# Side-chain swaps in an antibody Fv against AlkR

The target was the HTH-type transcriptional regulator AlkR from Actinomycetes.

Target sequence: MSRRSFARHFRSATGTSPHAWLRDQRLSLAEELLETTGLSIEQIATRVGYRHAAILREQFAARRGVSPSAYRRTFRRA

Starting heavy chain (HC) and light chain (LC) variable domains, each numbered sequentially: VH: EVQLVQSGAEVKKPGESLKISCKGSGYTFTNYNIGWVRQMPGKGLEWMGFIRTYIGSTNYAPSFQGQVTISADKSISTAYLQWSSLKASDTAMYYCARLTIPREVRVYDSWGQGTLVTVSS VL: DIQMTQSPSSLSASVGDRVTITCRASQSIDSYLAWYQQKPGKAPKLLIYAASSLQSGVPSRFSGSGSGTDFTLTISSLQPEDFATYYCQQLLGYPKTFGQGTKVEIK

Predicted structure:
């Protein structure tokens, strides 16, 4: 199966490209870990498949409009 | 008091679009996520997906991916569920529910009253 | 997907009976399980969260137990107002799947 044919079949089945889908899965897991754990941004980055926290911060800010740390602060316990 | 108030019942024809709403009050809307649950007549509860209200990201159950769109307007504390082209099989009761975020209490603790959607020719 | 299997699908019991409903997950969900009550024409109502914690305002005759894959909802002394359908839901993974429900009928 060619790359173009795979991407077309993937988009037909999922409504998005393979690259965008993988990015969204990584960010979704990061959001859950930010919500449910005390893991550092570095630990989360590694766990979701990024080499560095800087990459997670950059992708999260680009796609979500806030930093990972700012997102976590919205639901900390009083 | 925490309330989730849903838009009223809908009677539609196949092929029509629809957007139903869920307005939260009595709490800070962006501190909780909103899930949508379908219940077909005489059937059980089906989790459709949810939206992280602060950042707008969504997760869908596989059977609903590409079938509906979940969105929110946090400036008016409202989540939405929408169809671009309704089918008769979309006839069901639709609930919104608020998801608590902290791990030790993670649960859908408040539910809207439901929106009955009837799709018939 | 994590499948949630409830049993029984329905049961009949008398007022005062002890009622037990079970819920089994296809893989470990630790304690990320909730129980809901739904009466006809009404939205679900939260009973139990975190497998065993009683929601505020829920009568103490309701209790939950279990962790991992096997969970139980118990009603220690069934009352007429407990006639309802009961659902479990796992809250560990996506999708946040429900069990198929258990209908409790009063004899």
């Amino acid at each position: 199966m060619s790359r173009r044919s795979f991407a077309r079949h993937f988009r037909s089945a999922t409504g998005t490209s393979p690259h965008a889908w993988l990015r969204d899965q990584r960010l979704s897991l990061a959001e859950e870990l930010l919500e449910t754990t005390g893991l550092s941004i570095e630990q989360i980055a590694t766990r979701v498949g990024y080499r560095h926290a800087a990459i997670l911060r950059e992708q999260f800010a680009a796609r979500r409009g806030v930093s990972p740390s700012a997102y976590r602060r919205t639901f900390r316990r009083a | 008091e925490v309330q989730l108030v849903q838009s009223g019942a809908e009677v539609k024809k196949p092929g029509e679009s629809l957007k139903i709403s869920c307005k939260g009050s009595g709490y800070t809307f962006t501190n909780y996520n909103i899930g949508w649950v379908r219940q077909m007549p005489g059937k059980g509860l089906e989790w459709m997906g949810f939206i992280r209200t602060y950042i707008g990201s969504t997760n869908y159950a596989p059977s609903f991916q590409g079938q509906v769109t979940i969105s929110a307007d946090k400036s008016i504390s409202t989540a939405y569920l929408q169809w671009s082209s309704l089918k008769a099989s979309d006839t069901a009761m639709y609930y919104c529910a608020r998801l608590t975020i902290p791990r030790e209490v993670r649960v859908y603790d408040s539910w809207g009253q439901g929106t009955l959607v009837t799709v018939s020719s | 997907d994590i499948q949630m299997t409830q049993s029984p699908s329905s049961l009949s019991a008398s007022v005062g009976d002890r009622v037990t409903i079970t819920c089994r997950a296809s893989q470990s969900i630790d304690s990320y399980l909730a129980w809901y009550q739904q009466k006809p024409g009404k939205a679900p109502k939260l009973l139990i969260y975190a497998a065993s914690s009683l929601q505020s305002g829920v009568p103490s005759r309701f209790s939950g137990s279990g962790s991992g894959t096997d969970f139980t909802l118990t009603i220690s002394s069934l009352q007429p107002e407990d006639f309802a359908t009961y659902y479990c839901q796992q809250l560990l993974g996506y999708p946040k799947t429900f069990g198929q429900g258990t209908k409790v009928e009063i004899k």

All structures and binding effects described here were computed, not measured.

## Design 1: HC N33H

The first swap, HC N33H, replaced an asparagine in CDR-H1 that formed a hydrogen bond with target Glu35.

It was predicted to improve binding over the starting design, and this variant became the reference, the best design so far and the basis for further swaps. HC His33 kept the hydrogen bond and also rested against Glu35. The imidazole ring probably added contact surface while still giving the carboxylate a polar partner.

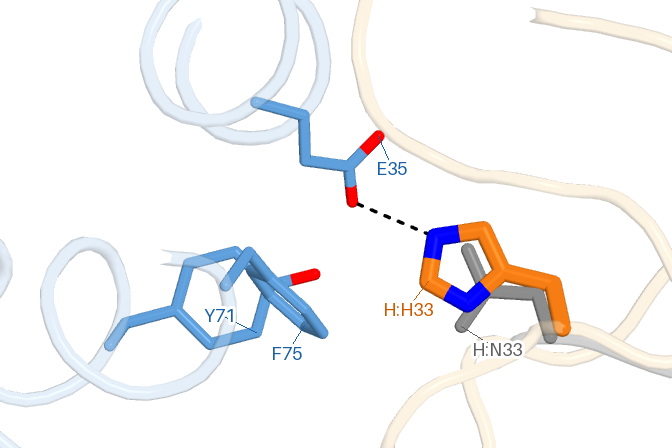
HC N33H, with the old side chain in gray, the new one in orange, and target Glu35, Tyr71 and Phe75 in blue. Only one of the repeated predictions is pictured each time, with dashes for its possible hydrogen bonds; the text goes by what most predictions agree on, which may be fewer bonds.

## Design 2: HC I101Y and E104Q

Both swaps lay in CDR-H3. HC Ile101 sat against target Glu35 and Phe75, whereas HC Glu104 had no consistent partner.

The pair was expected to hurt binding and was dropped. HC Tyr101 kept both contacts, hydrogen-bonded to Glu35 and reached target Thr36, as did HC Gln104. Meanwhile, HC Arg103 lost its contact with Thr36. The new residues may have crowded the loop, so that their added contacts came at a neighbor's expense.

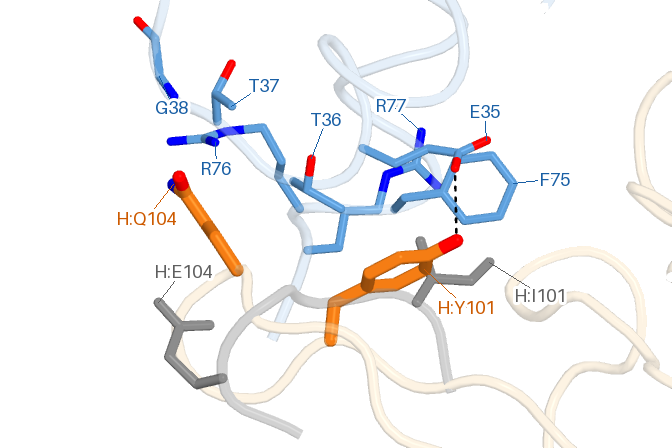
HC I101Y and E104Q, shown with target residues including Glu35, Thr36 and Phe75.

## Design 3: HC I55Y and LC K96H

HC Ile55, in CDR-H2, nestled against target Glu31, Arg64 and Tyr71. LC Lys96, in CDR-L3, formed a salt bridge with target Glu32.

Swapping them for tyrosine and histidine was predicted to impair binding, so the reference stood. HC Tyr55 touched target Val66 and Tyr71 and hydrogen-bonded to Thr74, while HC Tyr54 lost Tyr71. LC His96 made no lasting contact, and HC Arg52 gave up its own bridge to Glu32 while gaining hydrogen bonds to target Ser28. Depriving Glu32 of positive partners was a plausible cost, though neither swap was tested alone.

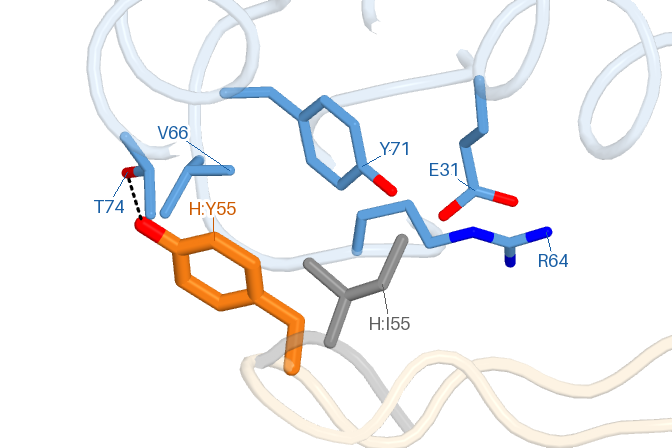
HC I55Y among target Glu31, Arg64, Val66, Tyr71 and Thr74.

## Design 4: HC I55Y and N59Q

This design again replaced HC Ile55, the neighbor of target Glu31, Arg64 and Tyr71. It also lengthened HC Asn59, a CDR-H2 residue hydrogen-bonded to target Ser28.

Predicted binding was about the same, and neither swap was kept. HC Tyr55 spread across target Val66, Tyr71, Thr74 and Phe75, with a hydrogen bond to Thr74, and HC Gln59 bonded to target Gln25 and Ser28. Once more, HC Arg52 traded Glu32 for Ser28 and HC Tyr54 lost Tyr71. The gains and losses seemed to cancel.

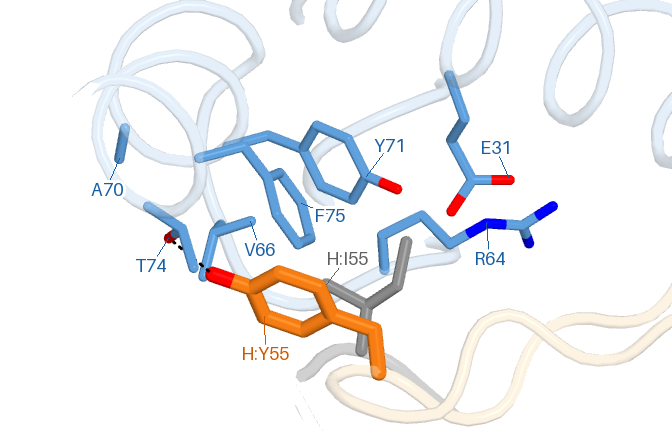
HC I55Y with target residues including Val66, Tyr71, Thr74 and Phe75.

## Design 5: HC Y54K and S57T

In CDR-H2, HC Tyr54 lay against target Tyr71 and Thr74. Nearby, HC Ser57 hydrogen-bonded to target Glu31 and touched Arg64.

Lysine and threonine in their places were expected to hurt binding, and the design was set aside. HC Lys54 and Thr57 retained all of those contacts, and Thr57 also pressed against Glu31. The contacts did not explain the decline.

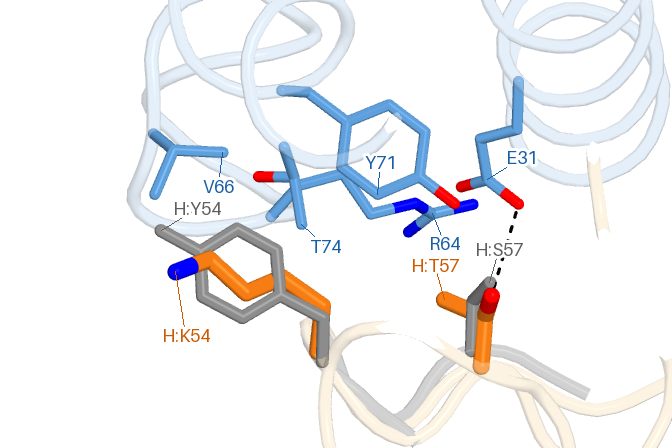
HC Y54K and S57T beside target Glu31, Arg64, Val66, Tyr71 and Thr74.

## Design 6: HC T30R and S57Y

Larger side chains replaced HC Thr30 in CDR-H1, which only grazed target Thr74 and Phe75, and HC Ser57, the partner of target Glu31 and Arg64.

The prediction was for impaired binding, leaving the reference unchanged. HC Arg30 stayed at the fringe. HC Tyr57 left Glu31 and Arg64 to lean on target Ser28 and hydrogen-bond to it. Tyrosine carries its hydroxyl much farther from the backbone than serine does, which probably made it too long to serve Glu31.

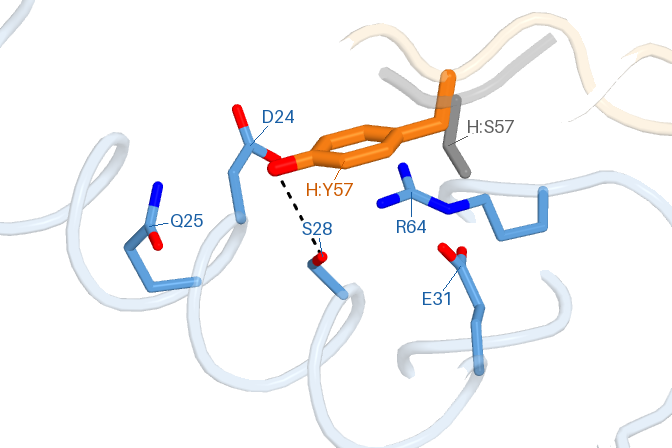
HC S57Y near target Asp24, Gln25, Ser28, Glu31 and Arg64.

## Design 7: HC N31D and I101N

One swap put a negative charge at HC Asn31, a CDR-H1 residue that brushed target Thr74 and Phe75. The other put a polar amide at HC Ile101, which contacted target Glu35 and Phe75.

Together they were predicted to impair binding and were discarded. HC Asp31 remained peripheral, and HC Asn101 held only Phe75. HC Arg103 and Arg106 both lost target Thr36, and Arg106 lost its salt bridge to target Glu32. A nonpolar residue at HC position 101 may help seat the whole loop, although extra negative charge near an acidic site could also have mattered.

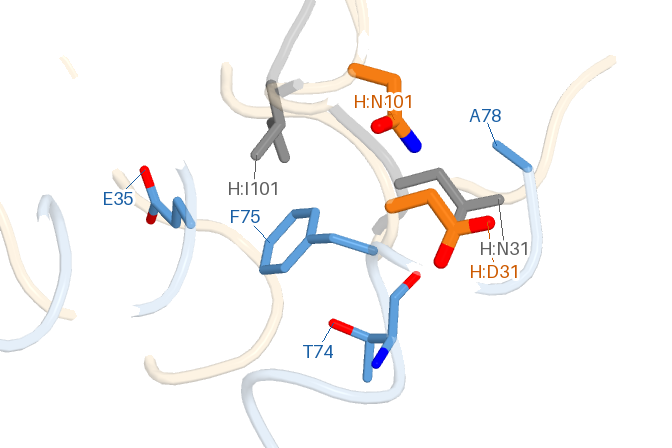
HC I101N and N31D with target Glu35, Thr74, Phe75 and Ala78.

## Design 8: HC H33F and LC Y94S

HC His33 touched and hydrogen-bonded to target Glu35, while LC Tyr94 in CDR-L3 hydrogen-bonded to target Glu32.

These swaps were expected to hurt binding, so both old residues stayed. HC Phe33 lay against Glu35 and Phe75 but could not donate a hydrogen bond, and LC Ser94 had no stable contact. HC Arg52 gained packing against Glu35 but lost its bridge to Glu32, and HC Arg106 lost its bridges to both. The likely cause was disruption of the polar network around these glutamates.

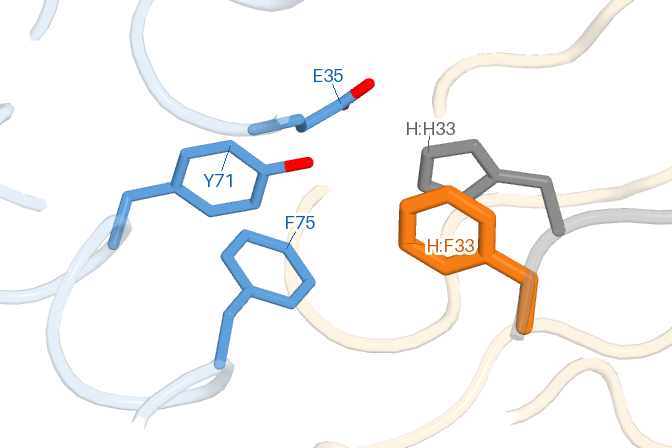
HC H33F next to target Glu35, Tyr71 and Phe75.

## Design 9: HC Y54K

Here HC Y54K was made alone, replacing the ring that rested on target Tyr71 and Thr74.

It was predicted to leave binding essentially unchanged and was not adopted. HC Lys54 touched the same residues, perhaps using its methylene chain in place of the ring. This suggested that the decline in design 5 came from HC S57T, or from the combination.

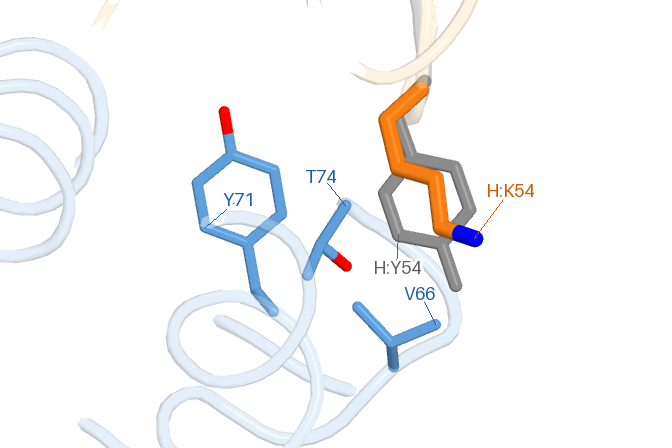
HC Y54K alongside target Val66, Tyr71 and Thr74.

## Design 10: HC R103M and R106V

Two CDR-H3 arginines became nonpolar residues. HC Arg103 and Arg106 both contacted target Thr36, and Arg106 also formed salt bridges with target Glu32 and Glu35.

Binding was predicted to be severely impaired, and the reference was retained. The antibody could not be placed reliably on the target, so no new contacts could be read. Losing positive charge opposite the glutamates was a likely cause, though the effects of the two swaps could not be separated.

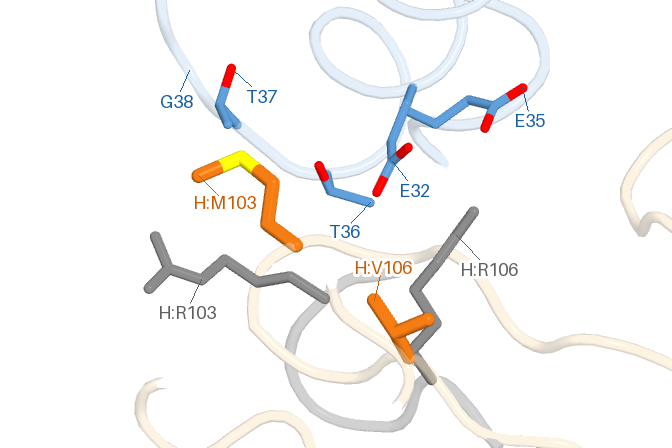
HC R106V and R103M with target residues including Glu32, Glu35 and Thr36.

## Design 11: HC N31W and I55M

Tryptophan replaced HC Asn31, which skimmed target Thr74 and Phe75. Methionine replaced HC Ile55, which sat against target Glu31, Arg64 and Tyr71.

This combination was expected to hurt binding greatly and was abandoned. No dependable model of the complex emerged, so contacts offered no explanation. A bulky indole may not have fitted at the rim, or flexible methionine may have been a poor substitute for a branched side chain.

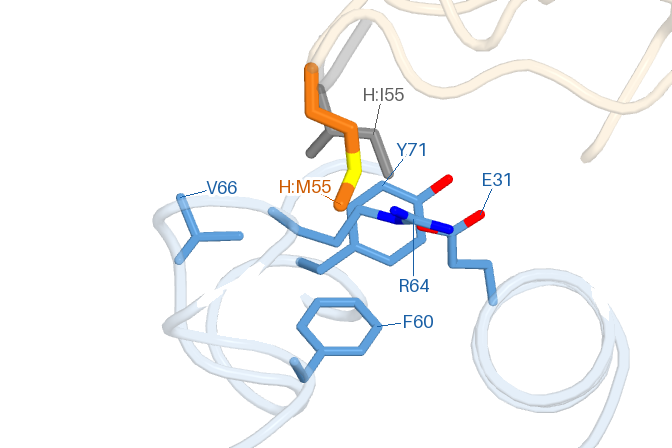
HC I55M amid target Glu31, Phe60, Arg64, Val66 and Tyr71.

## Design 12: HC R52T and R103L

HC Arg52, in CDR-H2, lay along target Glu31 and formed salt bridges with Glu31, Glu32 and Glu35. HC Arg103 touched target Thr36.

Making both neutral was predicted to impair binding sharply, and both arginines were kept. The variant's position on the target was too uncertain to assign contacts. Threonine is short and uncharged, so it probably could not replace arginine among the clustered carboxylates, though HC R103L may have contributed.

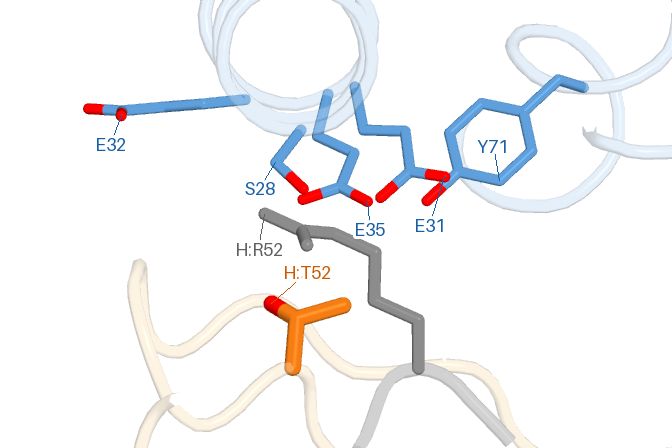
HC R52T with target Ser28, Glu31, Glu32, Glu35 and Tyr71.

## Design 13: HC E104N

This swap removed the negative charge of HC Glu104, a CDR-H3 residue without a persistent target contact.

It was expected neither to help nor to hurt appreciably, and the reference stayed. HC Asn104 found no regular partner either. Apparently, making the loop less negative was not enough at a position that did not engage the target.

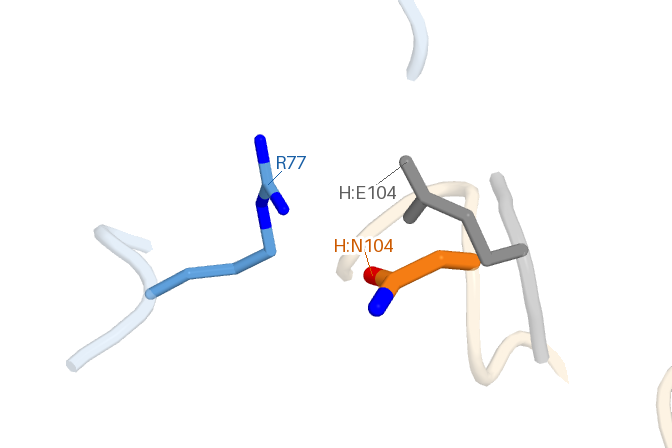
HC E104N shown with target Arg77.

## Design 14: HC I101V and V105R

In CDR-H3, HC Ile101, which rested on target Glu35 and Phe75, was shortened by one carbon. HC Val105, which had no regular contact, became arginine.

The pair was predicted to improve binding and joined HC N33H in a new reference. HC Val101 kept the same partners and HC Arg105 gained none, so the contacts did not account for the benefit. Valine may have fitted more easily, or arginine may have added longer-range attraction to the acidic surface.

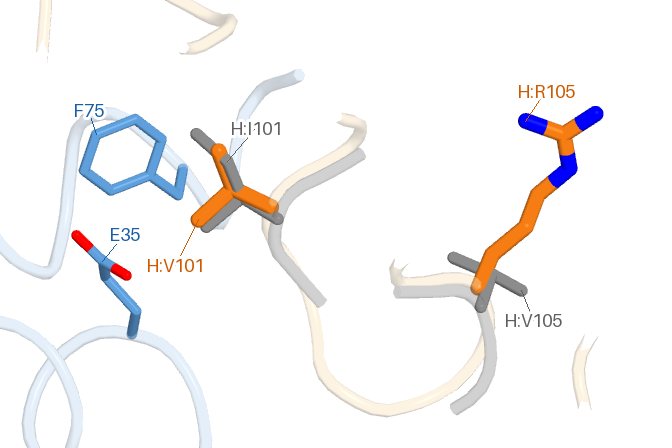
HC I101V and V105R with target Glu35 and Phe75.

## Design 15: HC I55T and LC Y94P

HC Ile55 touched target Glu31, Arg64 and Tyr71 with a purely nonpolar side chain. LC Tyr94 lay against target Glu32 and hydrogen-bonded to it.

Threonine and proline here were expected to help binding, and both entered the reference. HC Thr55 hydrogen-bonded to Glu31 while still touching Arg64 and Tyr71. LC Pro94 stayed against Glu32 without the hydrogen bond, and HC Tyr54 gained a hydrogen bond to target Thr74 and contact with Phe75. Threonine plausibly suited this partly polar spot by combining a branched shape with a hydroxyl, and proline may have stiffened CDR-L3. Neither could be credited alone.

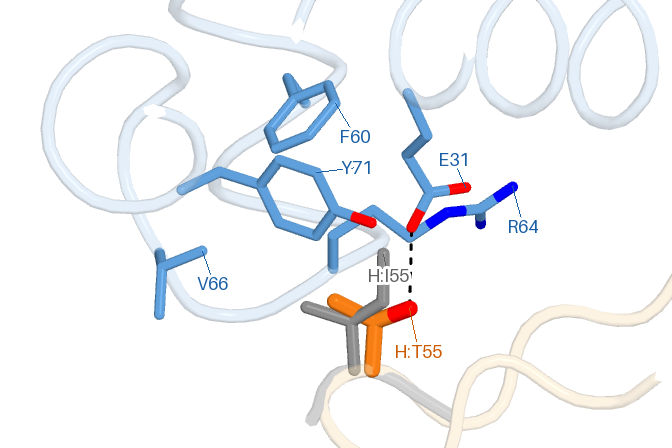
HC I55T among target Glu31, Phe60, Arg64, Val66 and Tyr71.

## Design 16: HC R52L and R106T

HC Arg52 formed salt bridges with target Glu31, Glu32 and Glu35. HC Arg106 also bridged to Glu32 and Glu35 and touched target Thr36.

Replacing both was predicted to impair binding drastically, and the design was rejected. It yielded no trustworthy bound arrangement. As in designs 10 and 12, the likeliest explanation was a loss of positive partners for the target's acidic patch.

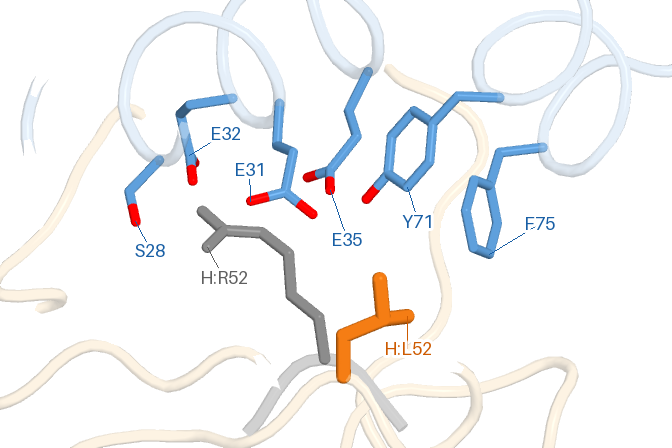
HC R52L, overlaid on the reference's pose, with target Ser28, Glu31, Glu32, Glu35, Tyr71 and Phe75.

## Design 17: HC R52K and T55V

Lysine replaced HC Arg52 opposite target Glu31, Glu32 and Glu35. Valine replaced HC Thr55, which hydrogen-bonded to Glu31 and contacted target Arg64 and Tyr71.

Little change in binding was predicted, so the reference remained. HC Lys52 preserved the salt bridges, suggesting that a long, positive side chain mattered more than arginine itself. HC Val55 kept Arg64 and Tyr71 but lost the hydrogen bond, which therefore seemed dispensable, at least alongside Lys52.

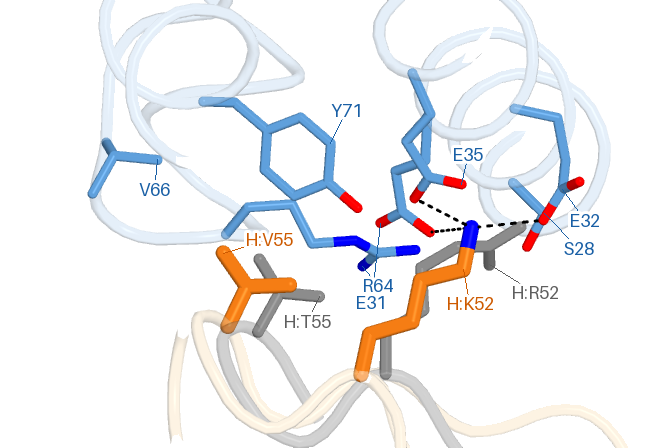
HC R52K and T55V with target residues including Glu31, Glu32, Glu35, Arg64 and Tyr71.

## The resulting design and what the predictions favor

Design 15 was the best overall, carrying HC N33H, I55T, I101V and V105R together with LC Y94P. It was predicted to improve binding greatly over the start, and its interface was modelled with moderate confidence.

Final sequences: VH: EVQLVQSGAEVKKPGESLKISCKGSGYTFTNYHIGWVRQMPGKGLEWMGFIRTYTGSTNYAPSFQGQVTISADKSISTAYLQWSSLKASDTAMYYCARLTVPRERRVYDSWGQGTLVTVSS VL: DIQMTQSPSSLSASVGDRVTITCRASQSIDSYLAWYQQKPGKAPKLLIYAASSLQSGVPSRFSGSGSGTDFTLTISSLQPEDFATYYCQQLLGPPKTFGQGTKVEIK

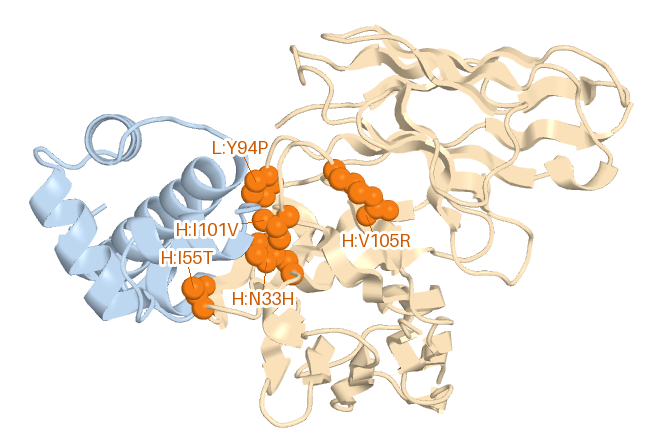
The whole final complex, with the target in pale blue, the antibody in pale orange and side chains that differ from the start as orange spheres.

Above all, the predictions favored long, positive side chains facing the helical patch of target Glu31, Glu32 and Glu35. HC Arg52, HC Arg106 and LC Lys96 supplied them, and lysine appeared acceptable at HC position 52. Hydrogen-bond donors completed the network, with HC His33 serving Glu35 and the small HC Ser57 serving Glu31.

Around that core, the predictions favored compact, branched residues: threonine or valine at HC position 55 against target Arg64 and Tyr71, and valine or isoleucine at HC position 101 against target Glu35 and Phe75. HC Tyr54 covered target Val66, Tyr71, Thr74 and Phe75, although lysine had been tolerated there earlier, and HC Arg103 rested on target Thr36. LC Pro94 and HC Arg105 were each favored as part of a pair.

The predictions argued most strongly against stripping out the interface arginines, and against combining HC Trp31 with Met55. Designs that lost the donor at HC position 33, enlarged HC Ser57, or placed tyrosine or asparagine at HC position 101 also fared worse, always alongside a second swap. New contacts brought no predicted gain when they came at the cost of salt bridges to the target's glutamates.